# Mutating a minibinder against a cobalt transporter subunit

The target is the cobalt transporter ATP-binding subunit from Synergistota.

Target sequence: MTLSVDNISYSYNKGLPTECEALRGVSFRAESGILSVIGHTGSGKSTLAQHLNALIIPQSGSVTVDGADTSGSPAEVRSVRKKVGLVFQYPEQQIFAESVEEEISFAPKNWGLDEEGVKKSVAEALAAVSLSAEFLPLQPHNLSGGQKRKIAIASVIAAKPSYLVLDEPTAGLDCVSARELEALLAKFAAEGMGIIHITHDVELALRISSEILILEEGRVVFCGAPEECAKFLCSAPVKGLVLPDVLELSKRLASSGVVDKLEWSAEALLERLKEKWRARTK

Starting binder sequence: DDDDDDEDENEEKRRRRRYRILVIIIILQLIKEIMEEGDNSEEAKEFLKELYEILQDYFDDYRKDSDDDDDEDDEELKSLFELLRELYNQVLKN

The predicted pose of the binder on its target:
Amino acid sequence: MTLSVDNISYSYNKGLPTECEALRGVSFRAESGILSVIGHTGSGKSTLAQHLNALIIPQSGSVTVDGADTSGSPAEVRSVRKKVGLVFQYPEQQIFAESVEEEISFAPKNWGLDEEGVKKSVAEALAAVSLSAEFLPLQPHNLSGGQKRKIAIASVIAAKPSYLVLDEPTAGLDCVSARELEALLAKFAAEGMGIIHITHDVELALRISSEILILEEGRVVFCGAPEECAKFLCSAPVKGLVLPDVLELSKRLASSGVVDKLEWSAEALLERLKEKWRARTK
Amino acid sequence: DDDDDDEDENEEKRRRRRYRILVIIIILQLIKEIMEEGDNSEEAKEFLKELYEILQDYFDDYRKDSDDDDDEDDEELKSLFELLRELYNQVLKN
Repeated sequence: MTLSVDNISYSYNKGLPTECEALRGVSFRAESGILSVIGHTGSGKSTLAQHLNALIIPQSGSVTVDGADTSGSPAEVRSVRKKVGLVFQYPEQQIFAESVEEEISFAPKNWGLDEEGVKKSVAEALAAVSLSAEFLPLQPHNLSGGQKRKIAIASVIAAKPSYLVLDEPTAGLDCVSARELEALLAKFAAEGMGIIHITHDVELALRISSEILILEEGRVVFCGAPEECAKFLCSAPVKGLVLPDVLELSKRLASSGVVDKLEWSAEALLERLKEKWRARTK
Repeated sequence: DDDDDDEDENEEKRRRRRYRILVIIIILQLIKEIMEEGDNSEEAKEFLKELYEILQDYFDDYRKDSDDDDDEDDEELKSLFELLRELYNQVLKN
């Protein structure tokens, strides 16, 4: 199970004076777990997301999902679109159905399941986002923002994709709803799904990801584990990314020799400082 | 554009305020832990002194920026700094 992006490039308005090079030779691989894609506004994150389910086809290079090429035969493209679920930013704004059940039913119907299969898929998808069956007859727009976001995600996972691409999935949520969504993504990843999490929030990416990819002006400038990402960000400025406050403090303390490891949570940094204090007083 | 420039300047001010608050909170939490465990050792005092000296430019920069900030909302932050200084001096005094 592998999603592979091999040296893709893409420009909007190609050949026109308003041409915008959105992607400039992007390469990476995604498997199970959480891959966060971070970068500045206009870095190419959303354009990259749309390449992963064949909504946009690269002008050069290739995207393959478990061996199926997004530029391939109609059968290959259909395979990609079934395997890769895409959740746009503020996905509840795309909910048109008059009931939760109807909204979640759309994808399994589109993929040709019979009535019994659709009913089963809807029930499984709703349970997967931790909502009870009591939600099925409710009107989506009467629900809270966090509930609507879960319904929007359920409508995508009802097709049982292998990969879930989410563009700023916690945007606009209160702290409680955001943490619930983060836990949900971790659950999907633990169950074997490949999560591709697009965000501008560096601290969040460092906290939840197994790997982090940084885009700057359409190029990959870093790909690796969170600890290596933190070291990279401390040594090299990236356009439009703000170093998390705790990491910046940790950088200063490490440079001065007070601590020997970078930390990106306040609790971890405080514990590191307490360890150094206690080591001195023994 | 003009809105982008204003947004960038306001974001930098908010970032500096968050960073100042974070530094104060972490130092206060560390001092509280040392006091609660009753550690009056010279080693603990030296550790806090080294930490304070490393961050001294940061505290000094805060005082200079307070002169540039005419926001009355900064009174709570000023009070927090004064509490930090008092607790730090108590540890050094013992």

All structures and binding effects here are model predictions, so experiments might show something different.

## Trial 1: I34L and E43D

The binder takes I34L in its first helix and E43D in its second, a pair predicted to be very harmful. In the starting design, Ile34 rests against the target's Trp277, while Glu43 lies along the target's Arg280 and Thr281.

Both mutations look mild, but leucine branches differently from isoleucine, and aspartate has less reach than glutamate. Either could spoil a close fit, though the variant cannot be placed reliably enough to tell. The starting design remains the current lead.

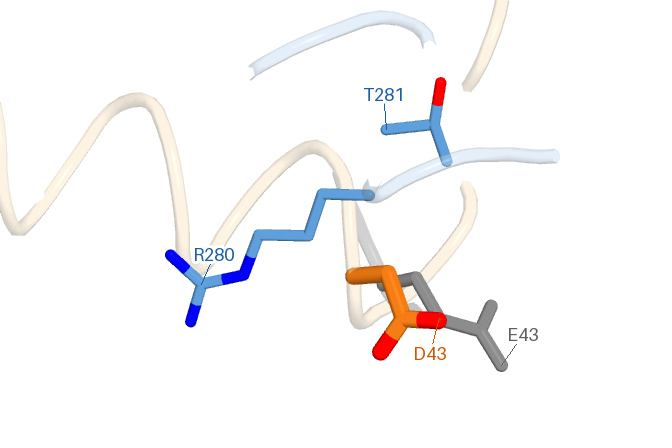
E43D beside the target's Arg280 and Thr281, with the old side chain in gray, the new one in orange and target residues in blue. Here and below, any dashes link polar atoms that lie close in one sampled model; the text goes by what most predictions agree on, which may be fewer bonds.

## Trial 2: I34L and E46F

Combining I34L with E46F in helix 2 is computed to be strongly unfavorable. The binder's Glu46 only grazes the target's Arg280, so phenylalanine puts a bulky, oily ring at a charged edge of the site.

No dependable complex emerges. The recurrence of I34L suggests that the target's Trp277 prefers isoleucine beside it, but the mutation has not been tested alone.

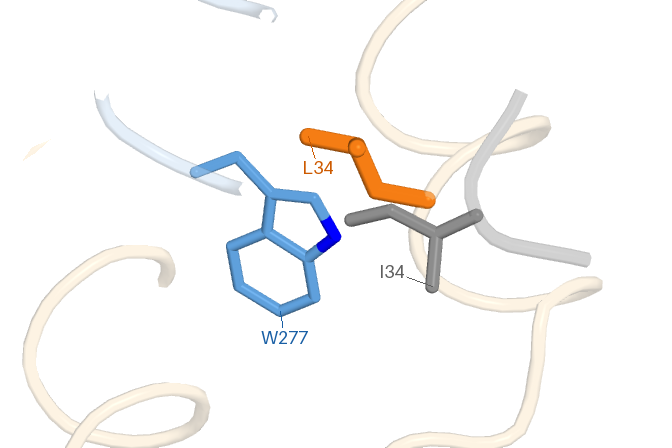
I34L next to the target's Trp277.

## Trial 3: E43D and E50R

E43D and E50R, both in helix 2, are together predicted to be highly harmful. In the current lead, Glu50 forms a salt bridge with the target's Arg280, which the binder's Glu43 also contacts.

Arginine would turn that attraction into repulsion, while aspartate shortens the other acid. This is a plausible cause, although the variant's position on the target is uncertain.

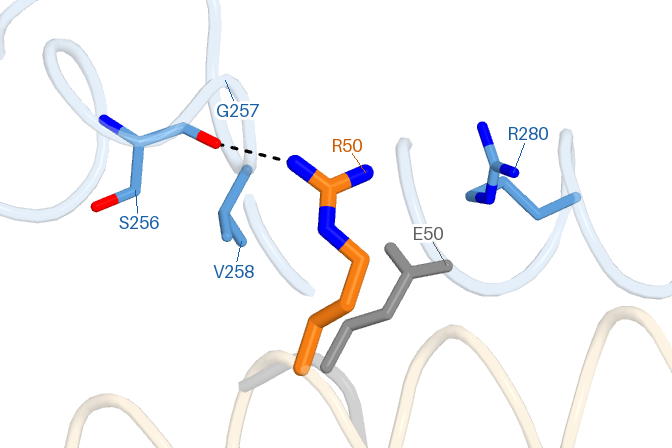
E50R with the target's Ser256, Gly257, Val258 and Arg280.

## Trial 4: L22F and L30E

In helix 1, L22F with L30E is computed to be unfavorable by a wide margin. The binder's Leu22 just brushes the target's Ala266, whereas Leu30 nestles against the target's Leu273 and Lys274.

A glutamate near a lysine may sound attractive, but burying a charge beside a leucine is costly. The larger phenylalanine could also crowd its surroundings. Without a trustworthy structure, both explanations remain inferences.

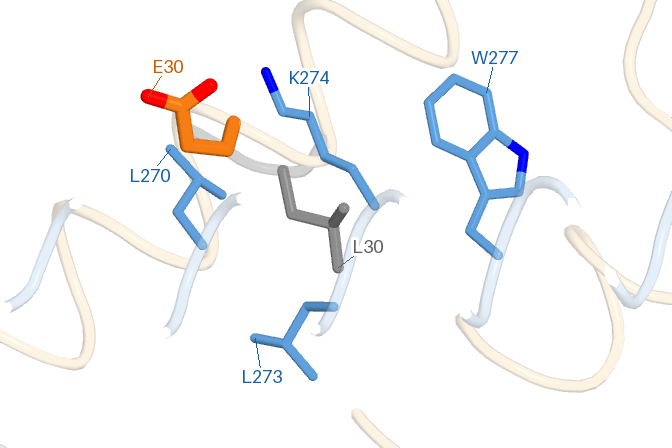
L30E, overlaid on the earlier design's pose, among the target's Leu270, Leu273, Lys274 and Trp277.

## Trial 5: Y19L and F47E

This trial pairs Y19L in helix 1 with F47E in helix 2 and is predicted to be severely harmful. The binder's Tyr19 has only a glancing contact with the target's Asp245. Phe47, however, sits among the target's Val258, Leu273, Lys276, Trp277 and Arg280.

Nonpolar side chains and the long carbon stems of lysine and arginine make good surroundings for an aromatic ring. Putting a smaller, charged group there is the likelier reason that no clear binding mode appears.

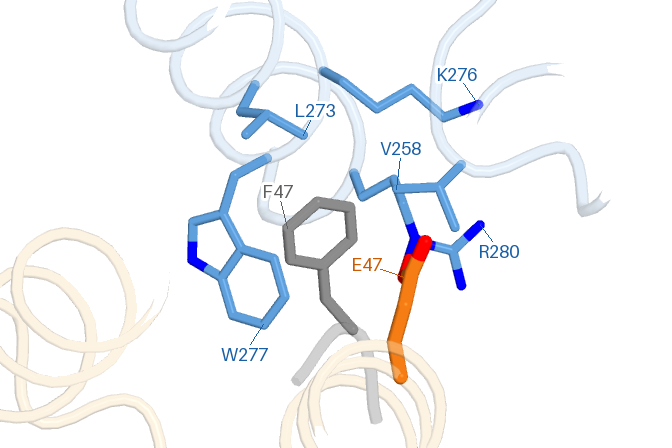
F47E amid the target's Val258, Leu273, Lys276, Trp277 and Arg280.

## Trial 6: D2P and E33A

D2P in the N-terminal loop and E33A in helix 1 are jointly predicted to be helpful. Binder position 2 makes no lasting contact with the target before or after. At position 33, glutamate's salt bridge to the target's Lys274 gives way to an alanine resting on the target's Trp277.

Exposed salt bridges often contribute little because water competes for both charges, so a small nonpolar contact may be the better bargain. An indirect effect of the proline is also possible. Both mutations carry forward into the current lead.

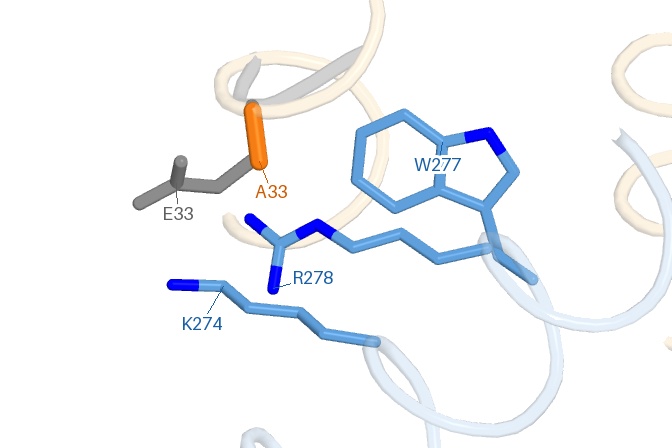
E33A near the target's Lys274, Trp277 and Arg278.

## Trial 7: E37Q and Y58E

Adding E37Q in helix 1 and Y58E in helix 2 is computed to be favorable. The binder's Gln37 stays against the target's Trp277 but lacks glutamate's salt bridge to Arg278. At binder position 58, a tyrosine that leans on and hydrogen bonds to the target's Arg252 becomes a glutamate that forms a salt bridge with it.

Nearby, the binder's Leu55 gains contact with the target's Arg252 and Leu253, while the binder's Ile54 loses its packing against that arginine. The new charge pair and adjusted fit may outweigh the losses, though neither mutation is isolated. This variant becomes the current lead.

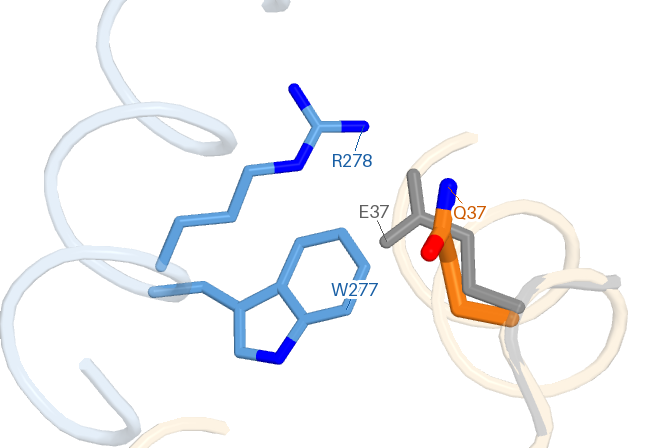
E37Q alongside the target's Trp277 and Arg278.

## Trial 8: Q29I and A33I

Helix 1 receives Q29I and A33I, and the result is predicted to be very harmful. Binder position 29 keeps its contact with the target's Leu270, but Ile33 meets the target's Lys274 instead of Trp277.

The binder's Leu30 shifts from the target's Lys274 to Leu270 and Leu273. The binder also loses Ile26's contact with the target's Ala266 and Asp39's hydrogen bond to Trp277. The branched side chains may be nudging the helix out of its preferred seat, and neither is kept.

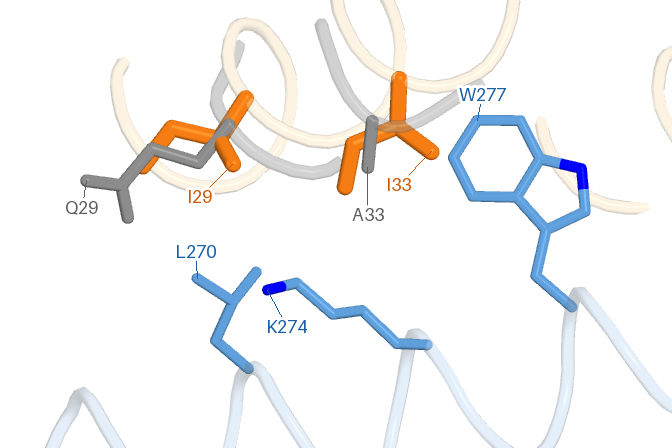
A33I and Q29I facing the target's Leu270, Lys274 and Trp277.

## Trial 9: I26V and F47P

I26V in helix 1 plus F47P in helix 2 is computed to be deeply unfavorable. Valine trims the binder side chain that reaches the target's Ala266. Proline removes the ring lying by the target's Leu273 and Trp277, and it cannot donate the backbone hydrogen bond that a helix needs.

The proline seems the greater liability, but there is no credible arrangement of the complex to confirm it.

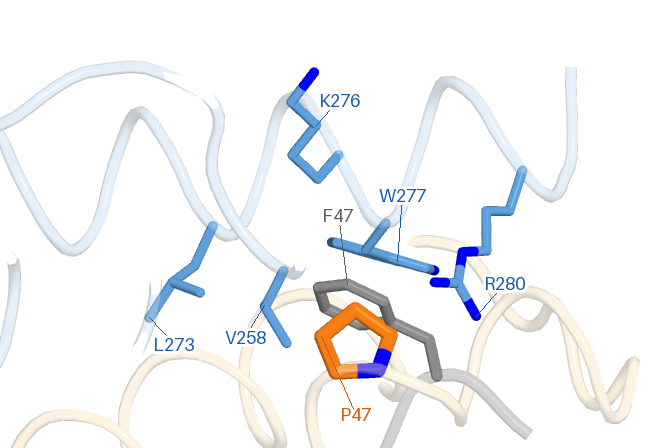
F47P, superimposed on the earlier design's pose, with the target's Val258, Leu273, Lys276, Trp277 and Arg280.

## Trial 10: A44K and F47Y

The helix 2 combination of A44K and F47Y is predicted to be strongly harmful. The binder's Ala44 lightly skims the target's Trp277 and Thr281, and lysine would bring bulk and positive charge to an already basic stretch of the target.

Tyrosine preserves the ring of the binder's Phe47 but adds a hydroxyl that needs room and a hydrogen bond partner. Either mutation could explain why the variant finds no convincing fit.

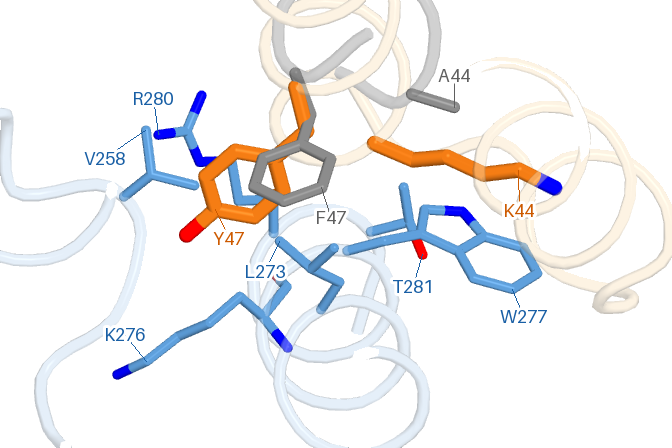
F47Y and A44K, laid over the earlier design's pose, near target residues including Val258, Trp277, Arg280 and Thr281.

## Trial 11: L22K and F47I

Making L22K in helix 1 and F47I in helix 2 is computed to be highly unfavorable. In the current lead, Leu22 lies against the target's Asp245, Val246 and Leu249. Lysine might pair with the aspartate, but it suits the nonpolar neighbors poorly.

Isoleucine keeps binder position 47 hydrophobic while giving up the broad, flat ring, so shape may matter too. The variant's placement is too uncertain to separate these ideas.

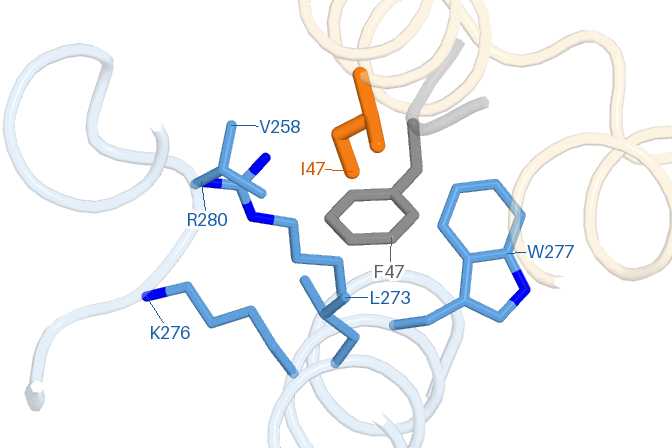
F47I surrounded by the target's Val258, Leu273, Lys276, Trp277 and Arg280.

## Trial 12: R18L and Y19L

The neighboring helix 1 mutations R18L and Y19L are predicted to be very harmful as a pair. Locally, little changes: binder position 18 still hardly reaches the target's Asp245, and Leu19 meets the target's Asp245, Glu248 and Leu249, as tyrosine does.

Farther along the helix, the binder's Leu22, Ile26 and Leu30 lose contact with the target's Leu249, Ala266 and Trp277, respectively. Arginine and tyrosine may suit the acidic patch better than leucines do, helping to hold the whole helix in place.

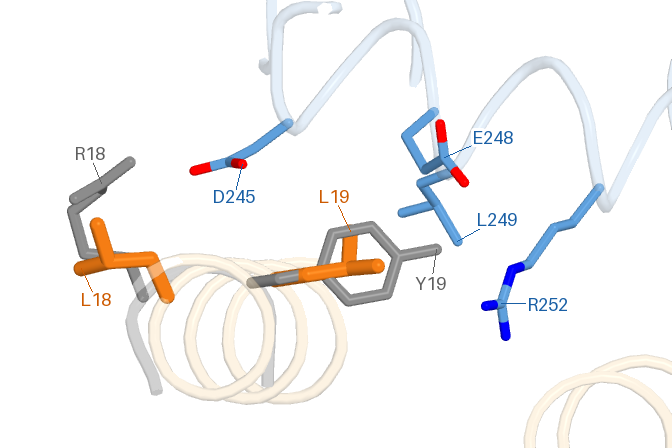
Y19L and R18L opposite the target's Asp245, Glu248, Leu249 and Arg252.

## Trial 13: A33Q and F47E

With A33Q in helix 1 and F47E in helix 2, the change is computed to be sharply unfavorable. The binder's Ala33 and Phe47 both touch the target's Trp277, and both are replaced by polar residues.

The new contacts cannot be read with confidence. Because F47E also features in the setback of trial 5, a charge in the aromatic site is the main suspect, though glutamine's extra size may contribute.

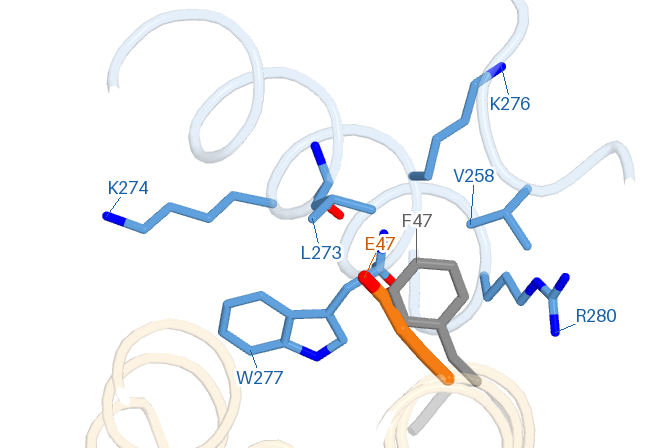
F47E, mapped onto the earlier design's pose, with the target's Val258, Leu273, Lys274, Lys276, Trp277 and Arg280.

## Trial 14: R18L and E58N

R18L in helix 1 together with E58N in helix 2 is predicted to be severely harmful. Binder position 18 stays at the fringe of the target's Asp245. The shorter, neutral Asn58 only grazes the target's Arg252, where glutamate forms a salt bridge.

The binder's Leu55 also parts from that arginine, and its Leu30 from the target's Trp277. Losing the charge pair is a reasonable explanation, but R18L is shared with trial 12 and may carry its own cost. The current lead is unchanged.

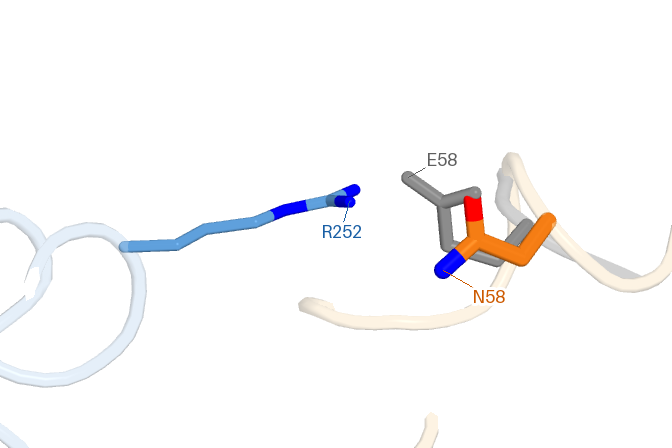
E58N beside the target's Arg252.

## The design with D2P, E33A, E37Q and Y58E

The best design overall comes from trial 7, and its mutations are together computed to be strongly favorable relative to the start.

Final binder sequence: DPDDDDEDENEEKRRRRRYRILVIIIILQLIKAIMEQGDNSEEAKEFLKELYEILQDEFDDYRKDSDDDDDEDDEELKSLFELLRELYNQVLKN

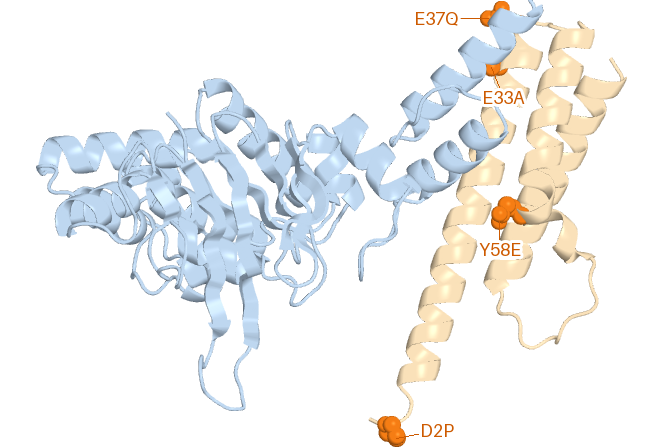
The whole final complex, with the target in pale blue, the binder in pale orange and side chains that differ from the start as orange spheres.

## What this target wants from a binder

The predictions favor a pair of helices with a closely fitted, largely nonpolar face. The binder's Phe47 supplies an aromatic ring beside the target's Val258, Leu273 and Trp277. The binder surrounds that tryptophan with hydrophobic Leu30 and Ile34, small Ala33, neutral Gln37 and hydrogen-bonding Asp39. Its Leu22, Val23, Leu51 and Leu55 cover the patch around the target's Leu249 and Leu253, and its Ile26 reaches the target's Ala266.

Around this core, the favored design offers acids to target arginines: Glu50 to Arg280, and Asp57 and Glu58 to Arg252. It also keeps its own Glu43 along the target's Arg280, and its Arg18 and Tyr19 near the target's Asp245. Salt bridges to the target's Lys274 and Arg278 appear dispensable.

The predictions argue against replacing the binder's Phe47, placing charges at positions 22 or 30, reversing the charge at 50 or removing it at 58. Branched bulk at 29 and 33 also looks risky, as do the seemingly mild I34L and E43D. Since every trial changes a pair of residues, each of these single-position lessons is an inference.